Engineer: The target is a PIN domain-containing protein from a Euryarchaeota archaeon: MPTKAVLDSNVFLFGFERPRSNSHRILEKLAAGELRGVVTDRIVREVIGYLRKYYGKDLAVQFRGYILSTCDLILEADLDVRSDLVFLVGEKDAGALAAARALGLARLVSTDRDFARAPERRTPREFLVELREKPAPSDE

The starting nanobody, numbered sequentially along its chain, is: DVQLVESGGGLVQPGGSLRLSCAASESLSNIGVLAWYRQGPGEQRELVAVIHTILPDLYADSVKGRFTISRDNAKNMVYLLMSNLRPEDTAVYYCNRHKDQPWGQGTQVTVSS

This is the structural model for those sequences.
Amino acid sequence: MPTKAVLDSNVFLFGFERPRSNSHRILEKLAAGELRGVVTDRIVREVIGYLRKYYGKDLAVQFRGYILSTCDLILEADLDVRSDLVFLVGEKDAGALAAARALGLARLVSTDRDFARAPERRTPREFLVELREKPAPSDE
Amino acid sequence: DVQLVESGGGLVQPGGSLRLSCAASESLSNIGVLAWYRQGPGEQRELVAVIHTILPDLYADSVKGRFTISRDNAKNMVYLLMSNLRPEDTAVYYCNRHKDQPWGQGTQVTVSS
């Protein structure tokens, strides 16, 4: 069974644009089936909205296909996004944390410092080190 | 910002072939996505092809099966191989990372009998 983790929108965006990043190495592992991601519908909307704006509809649709083929989708409407999670990481980010906890996942990967108060949070670099991978020189 | 310089355009007969080149000012290993665009006379700029490090190559419907995008990281180049050219492919061709980046001068392709 591949390792499973919640992946925040910034992992996809950073990895999409920067091939020497730790986020990109995570995307390579997804493509290779060495990792299975978990995303919320909010994460998908954020990623696709950005790509539509900067790269156009066709590329955004293609990347959505990549995300949906490599990740499990969890709808925030199906989660109990409790007020203590909102207080801990903010309203925007609480859904991702709720998804990790609902699935009993130990890891939520994000470059966003707003997740730093959640014990599940890993930067892409930290996550790769835990997988016994050599991280990229990038700081994230 | 990365500078991208287009070349390889010219005059070609219908059914002919050309290869366009896009030279990057920095290593392509730092650039995850590159795309070719084109703008015909009196038309808006449109996406032609995209090459990404993870995703399959993407083509506009109008060029599928005729155009091939490729990259050579060792030479720091991205290419667009255009085959079976038609008069409607006449345009200035540009390469860019995304549409908010500055556009280069482009390279003119003219398909005329």

Analyst: Every structure and outcome here comes from a computational prediction, with nothing measured in a lab.

Engineer: What happens with proline in place of the binder's Asp57, in CDR2?

Analyst: It is predicted to diminish binding. Either residue only grazes the target's Gln62, and the binder's Leu58 gains contact with that glutamine. The contacts don't explain the decline, and Asp57 stays.

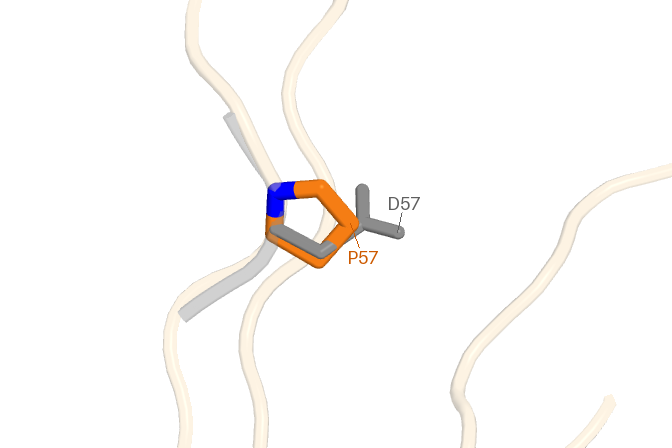
Proline in place of Asp57, with the old side chain gray and the new orange; target residues, blue in other close-ups, are too distant to draw. In every panel, a dashed line is a polar contact in that particular model; the text counts only contacts that most of the models share.

Engineer: And asparagine in place of His98, in CDR3?

Analyst: This mutant is predicted to boost binding and becomes the running best. Histidine lies against the target's Tyr54 and Tyr55, while asparagine keeps only Tyr55 in this model. A smaller polar side chain may fit more easily beside those rings.

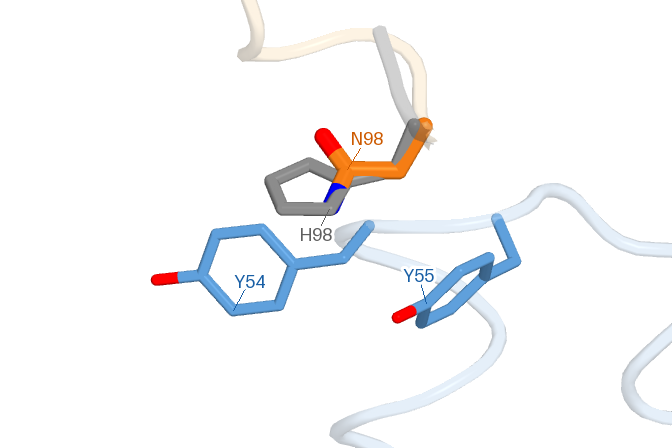
Asparagine in place of His98, with the target's Tyr54 and Tyr55.

Engineer: What about valine in place of Ile31, leucine in place of Ile54 and phenylalanine in place of Asp100, together?

Analyst: The trio is predicted to boost binding, so all three carry forward. In CDR1, position 31 still only brushes the target's Glu17 and Pro19. In CDR2, Leu54 keeps the target's His24, Leu27 and Glu28 but leaves Tyr66. In CDR3, Phe100 adds the target's Lys53 to the existing Tyr54 contact. An aromatic ring plausibly suits a tyrosine and a lysine's hydrocarbon stem, but no single mutation can take the credit.

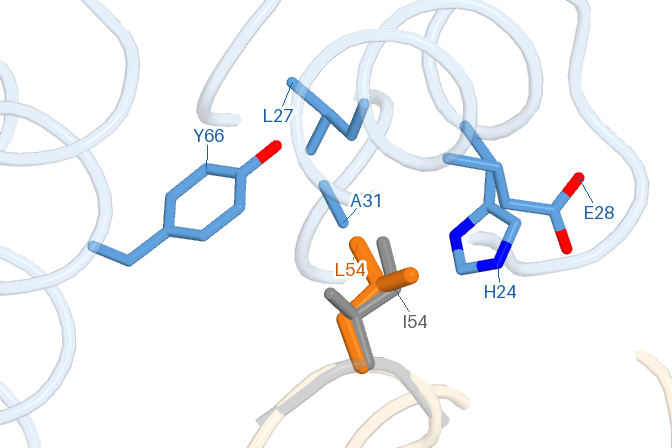
Leucine in place of Ile54, with the target's His24, Leu27, Glu28, Ala31 and Tyr66.

Engineer: How does leucine in place of Val33, in CDR1, fare?

Analyst: It is predicted to diminish binding sharply, so valine stays. Valine nestles against the target's Phe16 and Tyr55, and leucine touches both while also reaching Leu59. The site may be too snug for a longer side chain.

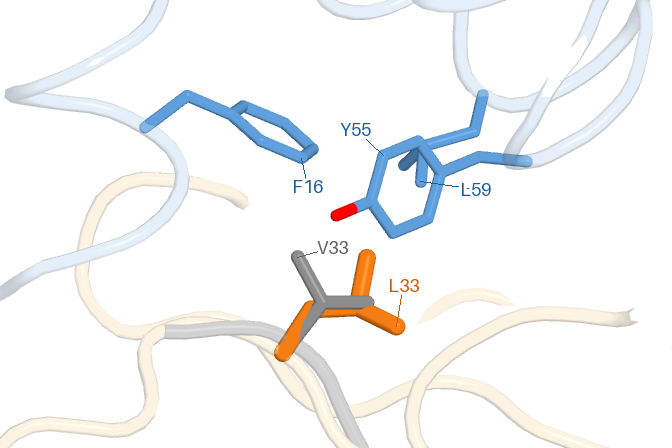
Leucine in place of Val33, with the target's Phe16, Tyr55 and Leu59.

Engineer: Suppose we put leucine in place of His52, in CDR2.

Analyst: That is predicted to diminish binding and is dropped. Histidine rests on the target's Phe16 and hydrogen-bonds to its backbone. Leucine loses the bond and spreads toward the target's Leu59, which the binder's Val50 no longer contacts. The binder's Leu58 also leaves the target's Asp58, so leucine may be disturbing its neighbors.

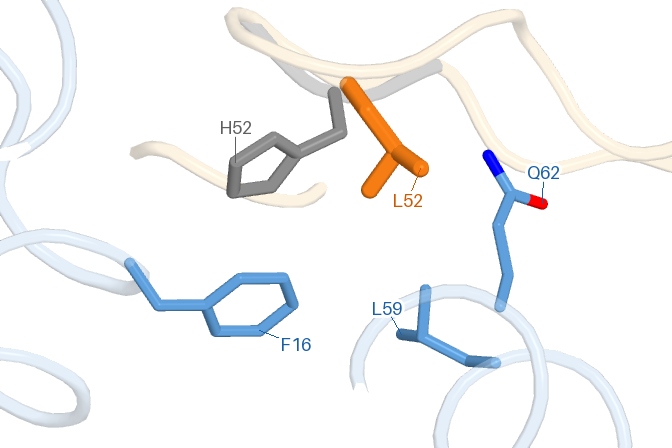
Leucine in place of His52, with the target's Phe16, Leu59 and Gln62.

Engineer: What about methionine in place of Leu55, in the same loop?

Analyst: The prediction is diminished binding. Both side chains meet the target's Gln62, Phe63 and Tyr66, so the contacts offer no explanation. Leucine, which stays, may fit this aromatic patch better than flexible methionine.

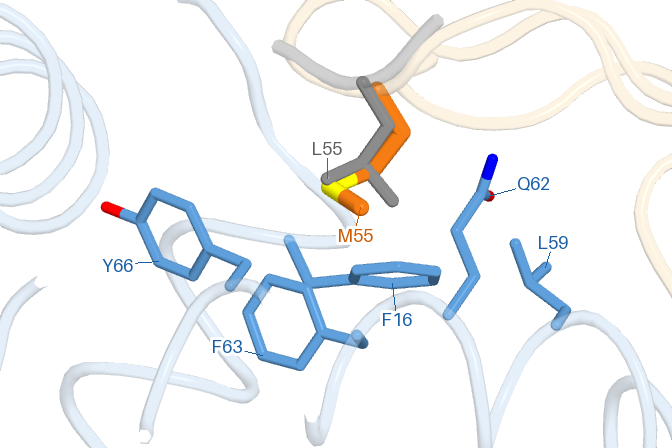
Methionine in place of Leu55, with the target's Phe16, Leu59, Gln62, Phe63 and Tyr66.

Engineer: And arginine in place of Leu55?

Analyst: This too is predicted to diminish binding, and leucine remains. Arginine gives up the target's Phe63 and Tyr66 and only skims Gln62, while the binder's His52 shifts its hydrogen bond from the target's Phe16 backbone to Gln62. A long, charged side chain seems poorly suited to this largely nonpolar patch.

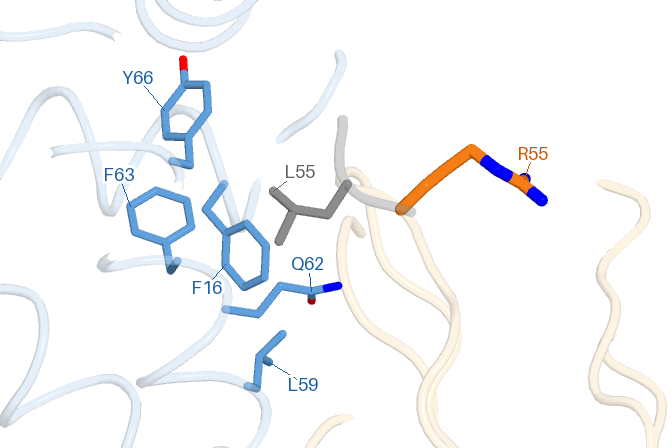
Arginine in place of Leu55, with the target's Phe16, Leu59, Gln62, Phe63 and Tyr66.

Engineer: How about serine in place of Asn30, asparagine in place of Leu54 and phenylalanine in place of Asn98?

Analyst: Together they are predicted to diminish binding severely, and none is kept. In the running best, Asn30 meets the target's Arg18 and Arg20, hydrogen-bonding to the latter's backbone. Leu54 meets the target's His24, Leu27 and Glu28, and Asn98 its Tyr54 and Tyr55. The mutant cannot be placed reliably, so its contacts are unknown, as is the mutation responsible.

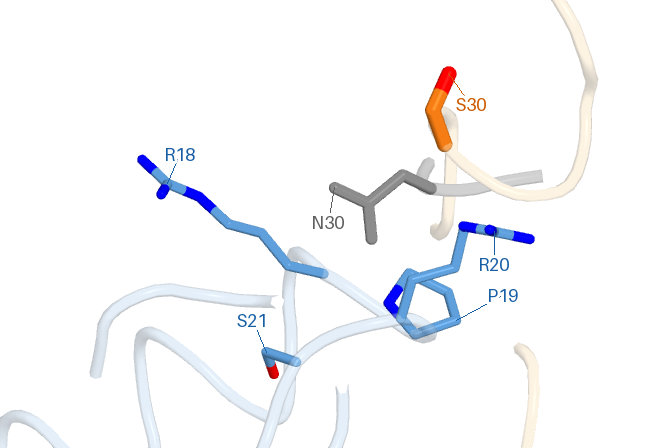
Serine in place of Asn30, overlaid on the earlier design's pose, with the target's Arg18, Pro19, Arg20 and Ser21.

Engineer: What does histidine in place of Arg97, in CDR3, do?

Analyst: Predicted binding is essentially unchanged, and arginine stays. Each makes only glancing contact with the target's Tyr55, so the swap alters little at the interface.

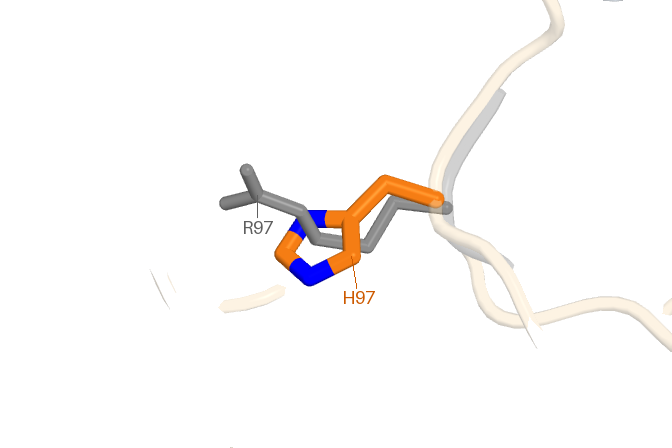
Histidine in place of Arg97, with no target residue close enough to draw.

Engineer: And histidine in place of Leu58, in CDR2?

Analyst: It is predicted to diminish binding greatly, so leucine is retained. Leucine lies against the target's Asp58 and Gln62. Histidine hydrogen-bonds to Asp58 but leaves Gln62. The binder's Leu54, Leu55 and Pro56 also lose their links to the target's Glu28, Tyr66 and Gln62, respectively. The new bond seems to come at the expense of the loop's overall fit.

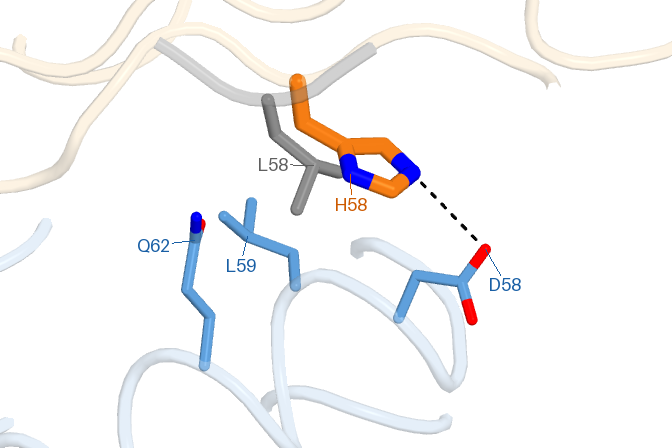
Histidine in place of Leu58, with the target's Asp58, Leu59 and Gln62.

Engineer: What about aspartate in place of Gly32, in CDR1?

Analyst: Binding is predicted to diminish steeply, and glycine stays. Its backbone hydrogen-bonds to the backbone of the target's Glu17, whereas the mutant yields no trustworthy arrangement. A side chain may crowd that close approach, and a negative charge could also repel the glutamate.

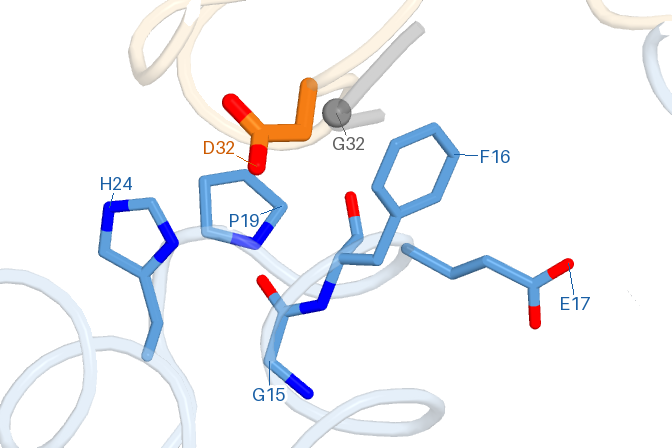
Aspartate in place of Gly32, with the target's Gly15, Phe16, Glu17, Pro19 and His24.

Engineer: How does threonine in place of His52 fare?

Analyst: It is predicted to boost binding, giving a new running best. Threonine still touches the target's Phe16, without the backbone hydrogen bond. The binder's Leu54 and Leu55 now reach Phe16 too, and Leu54 trades the target's His24 and Glu28 for Tyr66. Since leucine at 52 also lacks that bond, threonine's advantage may be its compactness, which lets the loop close around Phe16.

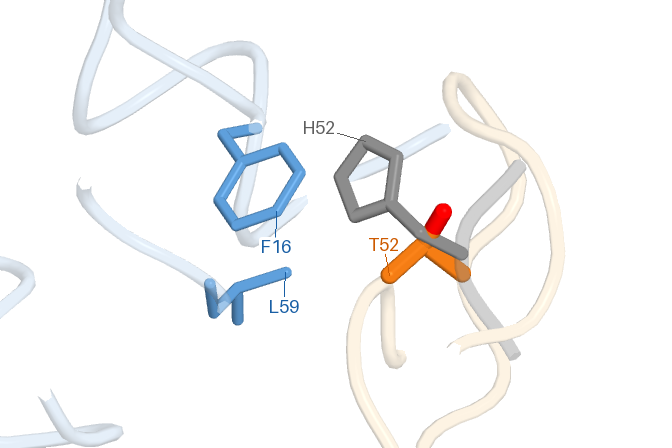
Threonine in place of His52, with the target's Phe16 and Leu59.

Engineer: And leucine in place of Arg97?

Analyst: That mutant is predicted to diminish binding and is set aside. Arginine's faint contact with the target's Tyr55 disappears. The binder's Asn98 also loses the target's Tyr54 and Tyr55, and its Lys99 loses a backbone hydrogen bond to Tyr54. Position 97 may act indirectly, by shaping CDR3.

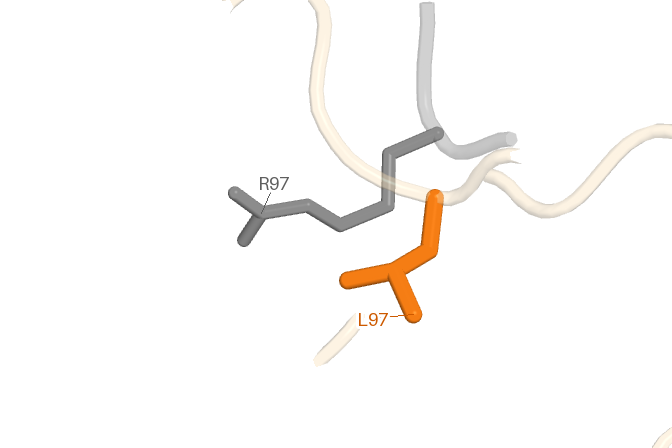
Leucine in place of Arg97, with no target residue near enough to show.

Engineer: What about serine in place of Gly32, lysine in place of Thr52 and arginine in place of Lys99?

Analyst: The combination is predicted to diminish binding heavily and is discarded. Ser32 exchanges the backbone bond with the target's Glu17 for a bond to the Phe16 backbone. Lys52 extends past Phe16 to the target's Leu59 and Gln62. Arg99 keeps the backbone bond to the target's Tyr54 and adds a bond to its Lys53 backbone. Meanwhile, the binder's Asn30 loses the target's Arg18 and its bond to Arg20, and Thr53 leaves the target's Pro19. Added bulk may displace the loops, though the mutations' effects can't be separated.

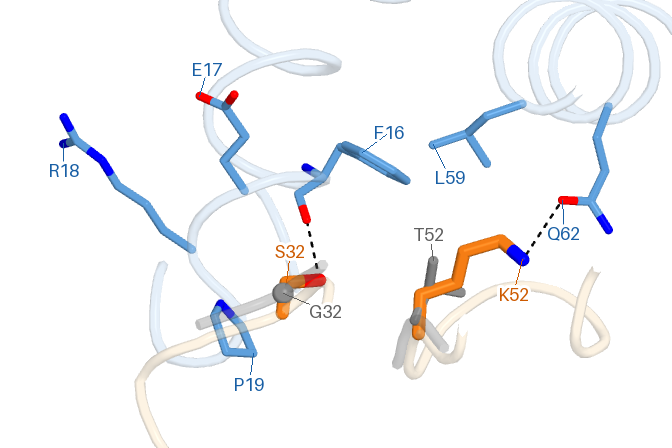
Serine in place of Gly32 and lysine in place of Thr52, with the target's Phe16, Glu17, Arg18, Pro19, Leu59 and Gln62.

Engineer: And asparagine in place of Arg97?

Analyst: Predicted binding holds about level, so arginine remains. Asparagine brushes the target's Tyr54 as well as Tyr55. The binder's Asn98 swaps its contact with those rings for a bond to the Tyr54 backbone. Its Lys99 loses that backbone but gains a salt bridge to the target's Glu17 and a hydrogen bond to Tyr50. The gains and losses appear to cancel.

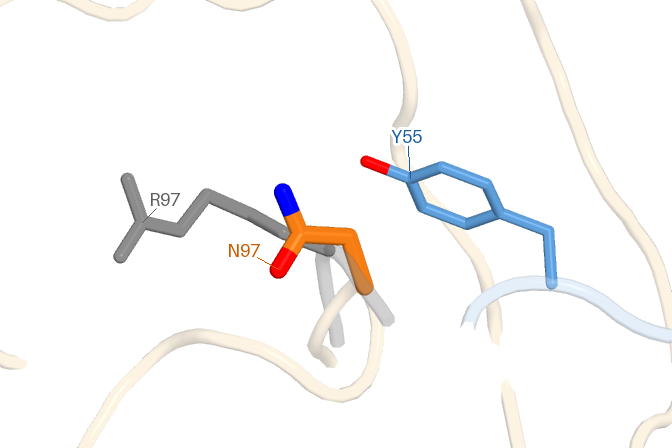
Asparagine in place of Arg97, with the target's Tyr55.

Engineer: What happens with leucine in place of Pro56, in CDR2?

Analyst: Expected binding diminishes, and proline stays. The backbone hydrogen bond to the target's Gln62 survives, but the binder's Leu54 leaves the target's Phe16, and Lys99 loses its bond to the target's Tyr54. Proline's rigidity may help hold the loop in position.

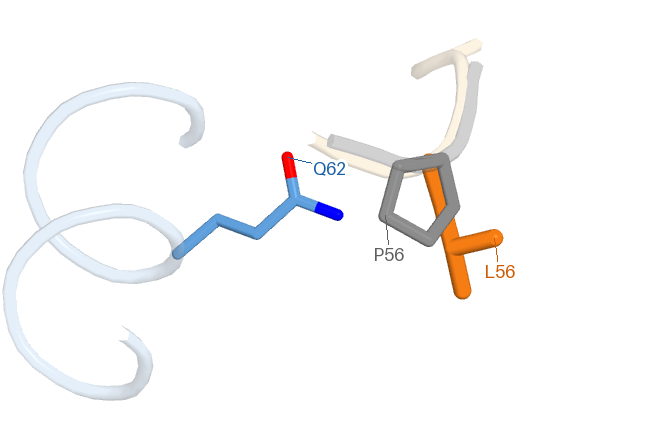
Leucine in place of Pro56, with the target's Gln62.

Engineer: How about isoleucine in place of Leu58, tryptophan in place of Arg97 and tryptophan in place of Phe100?

Analyst: These are predicted to diminish binding drastically, and none carries forward. Ile58 keeps the target's Asp58 and Leu59 and adds Gln62. Neither tryptophan settles against the target, so position 97 no longer grazes Tyr55 and position 100 loses Lys53 and Tyr54. The binder's Leu55 and Pro56 also lose the target's Tyr66 and Gln62, respectively. The large rings may rearrange CDR3, but no mutation is isolated.

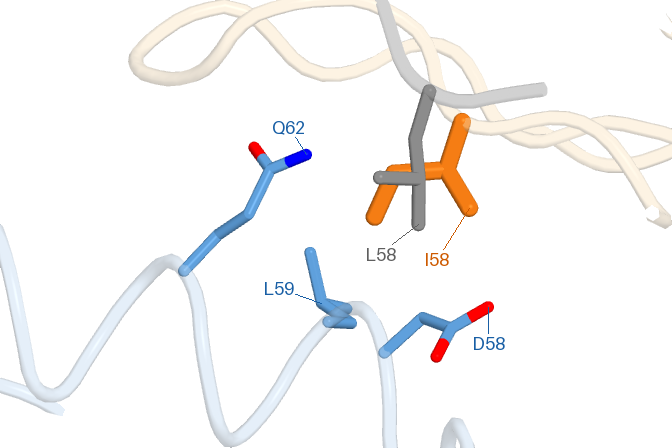
Isoleucine in place of Leu58, with the target's Asp58, Leu59 and Gln62.

Engineer: Which design is best overall?

Analyst: The one carrying Val31, Thr52, Leu54, Asn98 and Phe100, which has a confidently modelled interface and is predicted to bind far better than the start: DVQLVESGGGLVQPGGSLRLSCAASESLSNVGVLAWYRQGPGEQRELVAVITTLLPDLYADSVKGRFTISRDNAKNMVYLLMSNLRPEDTAVYYCNRNKFQPWGQGTQVTVSS

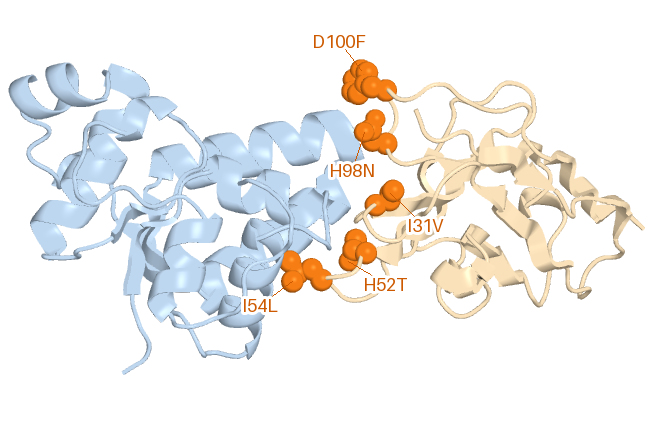
The final complex, with the target pale blue, the binder pale orange and side chains that differ from the start as orange spheres.

Engineer: What does this target want from a binder?

Analyst: The predictions favor compact side chains around the target's Phe16, with valine at binder position 33 and threonine at 52. Leucines at 54 and 55 cover that ring and the helical patch containing the target's Leu27, Phe63 and Tyr66. Pro56 bonds to the target's Gln62, and Leu58 lies against its Asp58 and Leu59.

In CDR1, they favor glycine at 32 for the backbone pairing with the target's Glu17, with Asn30 beside its Arg18 and Arg20. In CDR3, they favor a small polar residue at 98 against the target's Tyr54 and Tyr55, and they tolerate arginine, histidine or asparagine at 97. Phe100 meets the target's Lys53 and Tyr54, though its benefit is only seen in combination.

They disfavor side chains at 32, leucine at 33, 52, 56 or 97, methionine or arginine at 55, proline at 57 and histidine at 58. An extra contact or hydrogen bond tends not to help when it unsettles the neighboring residues.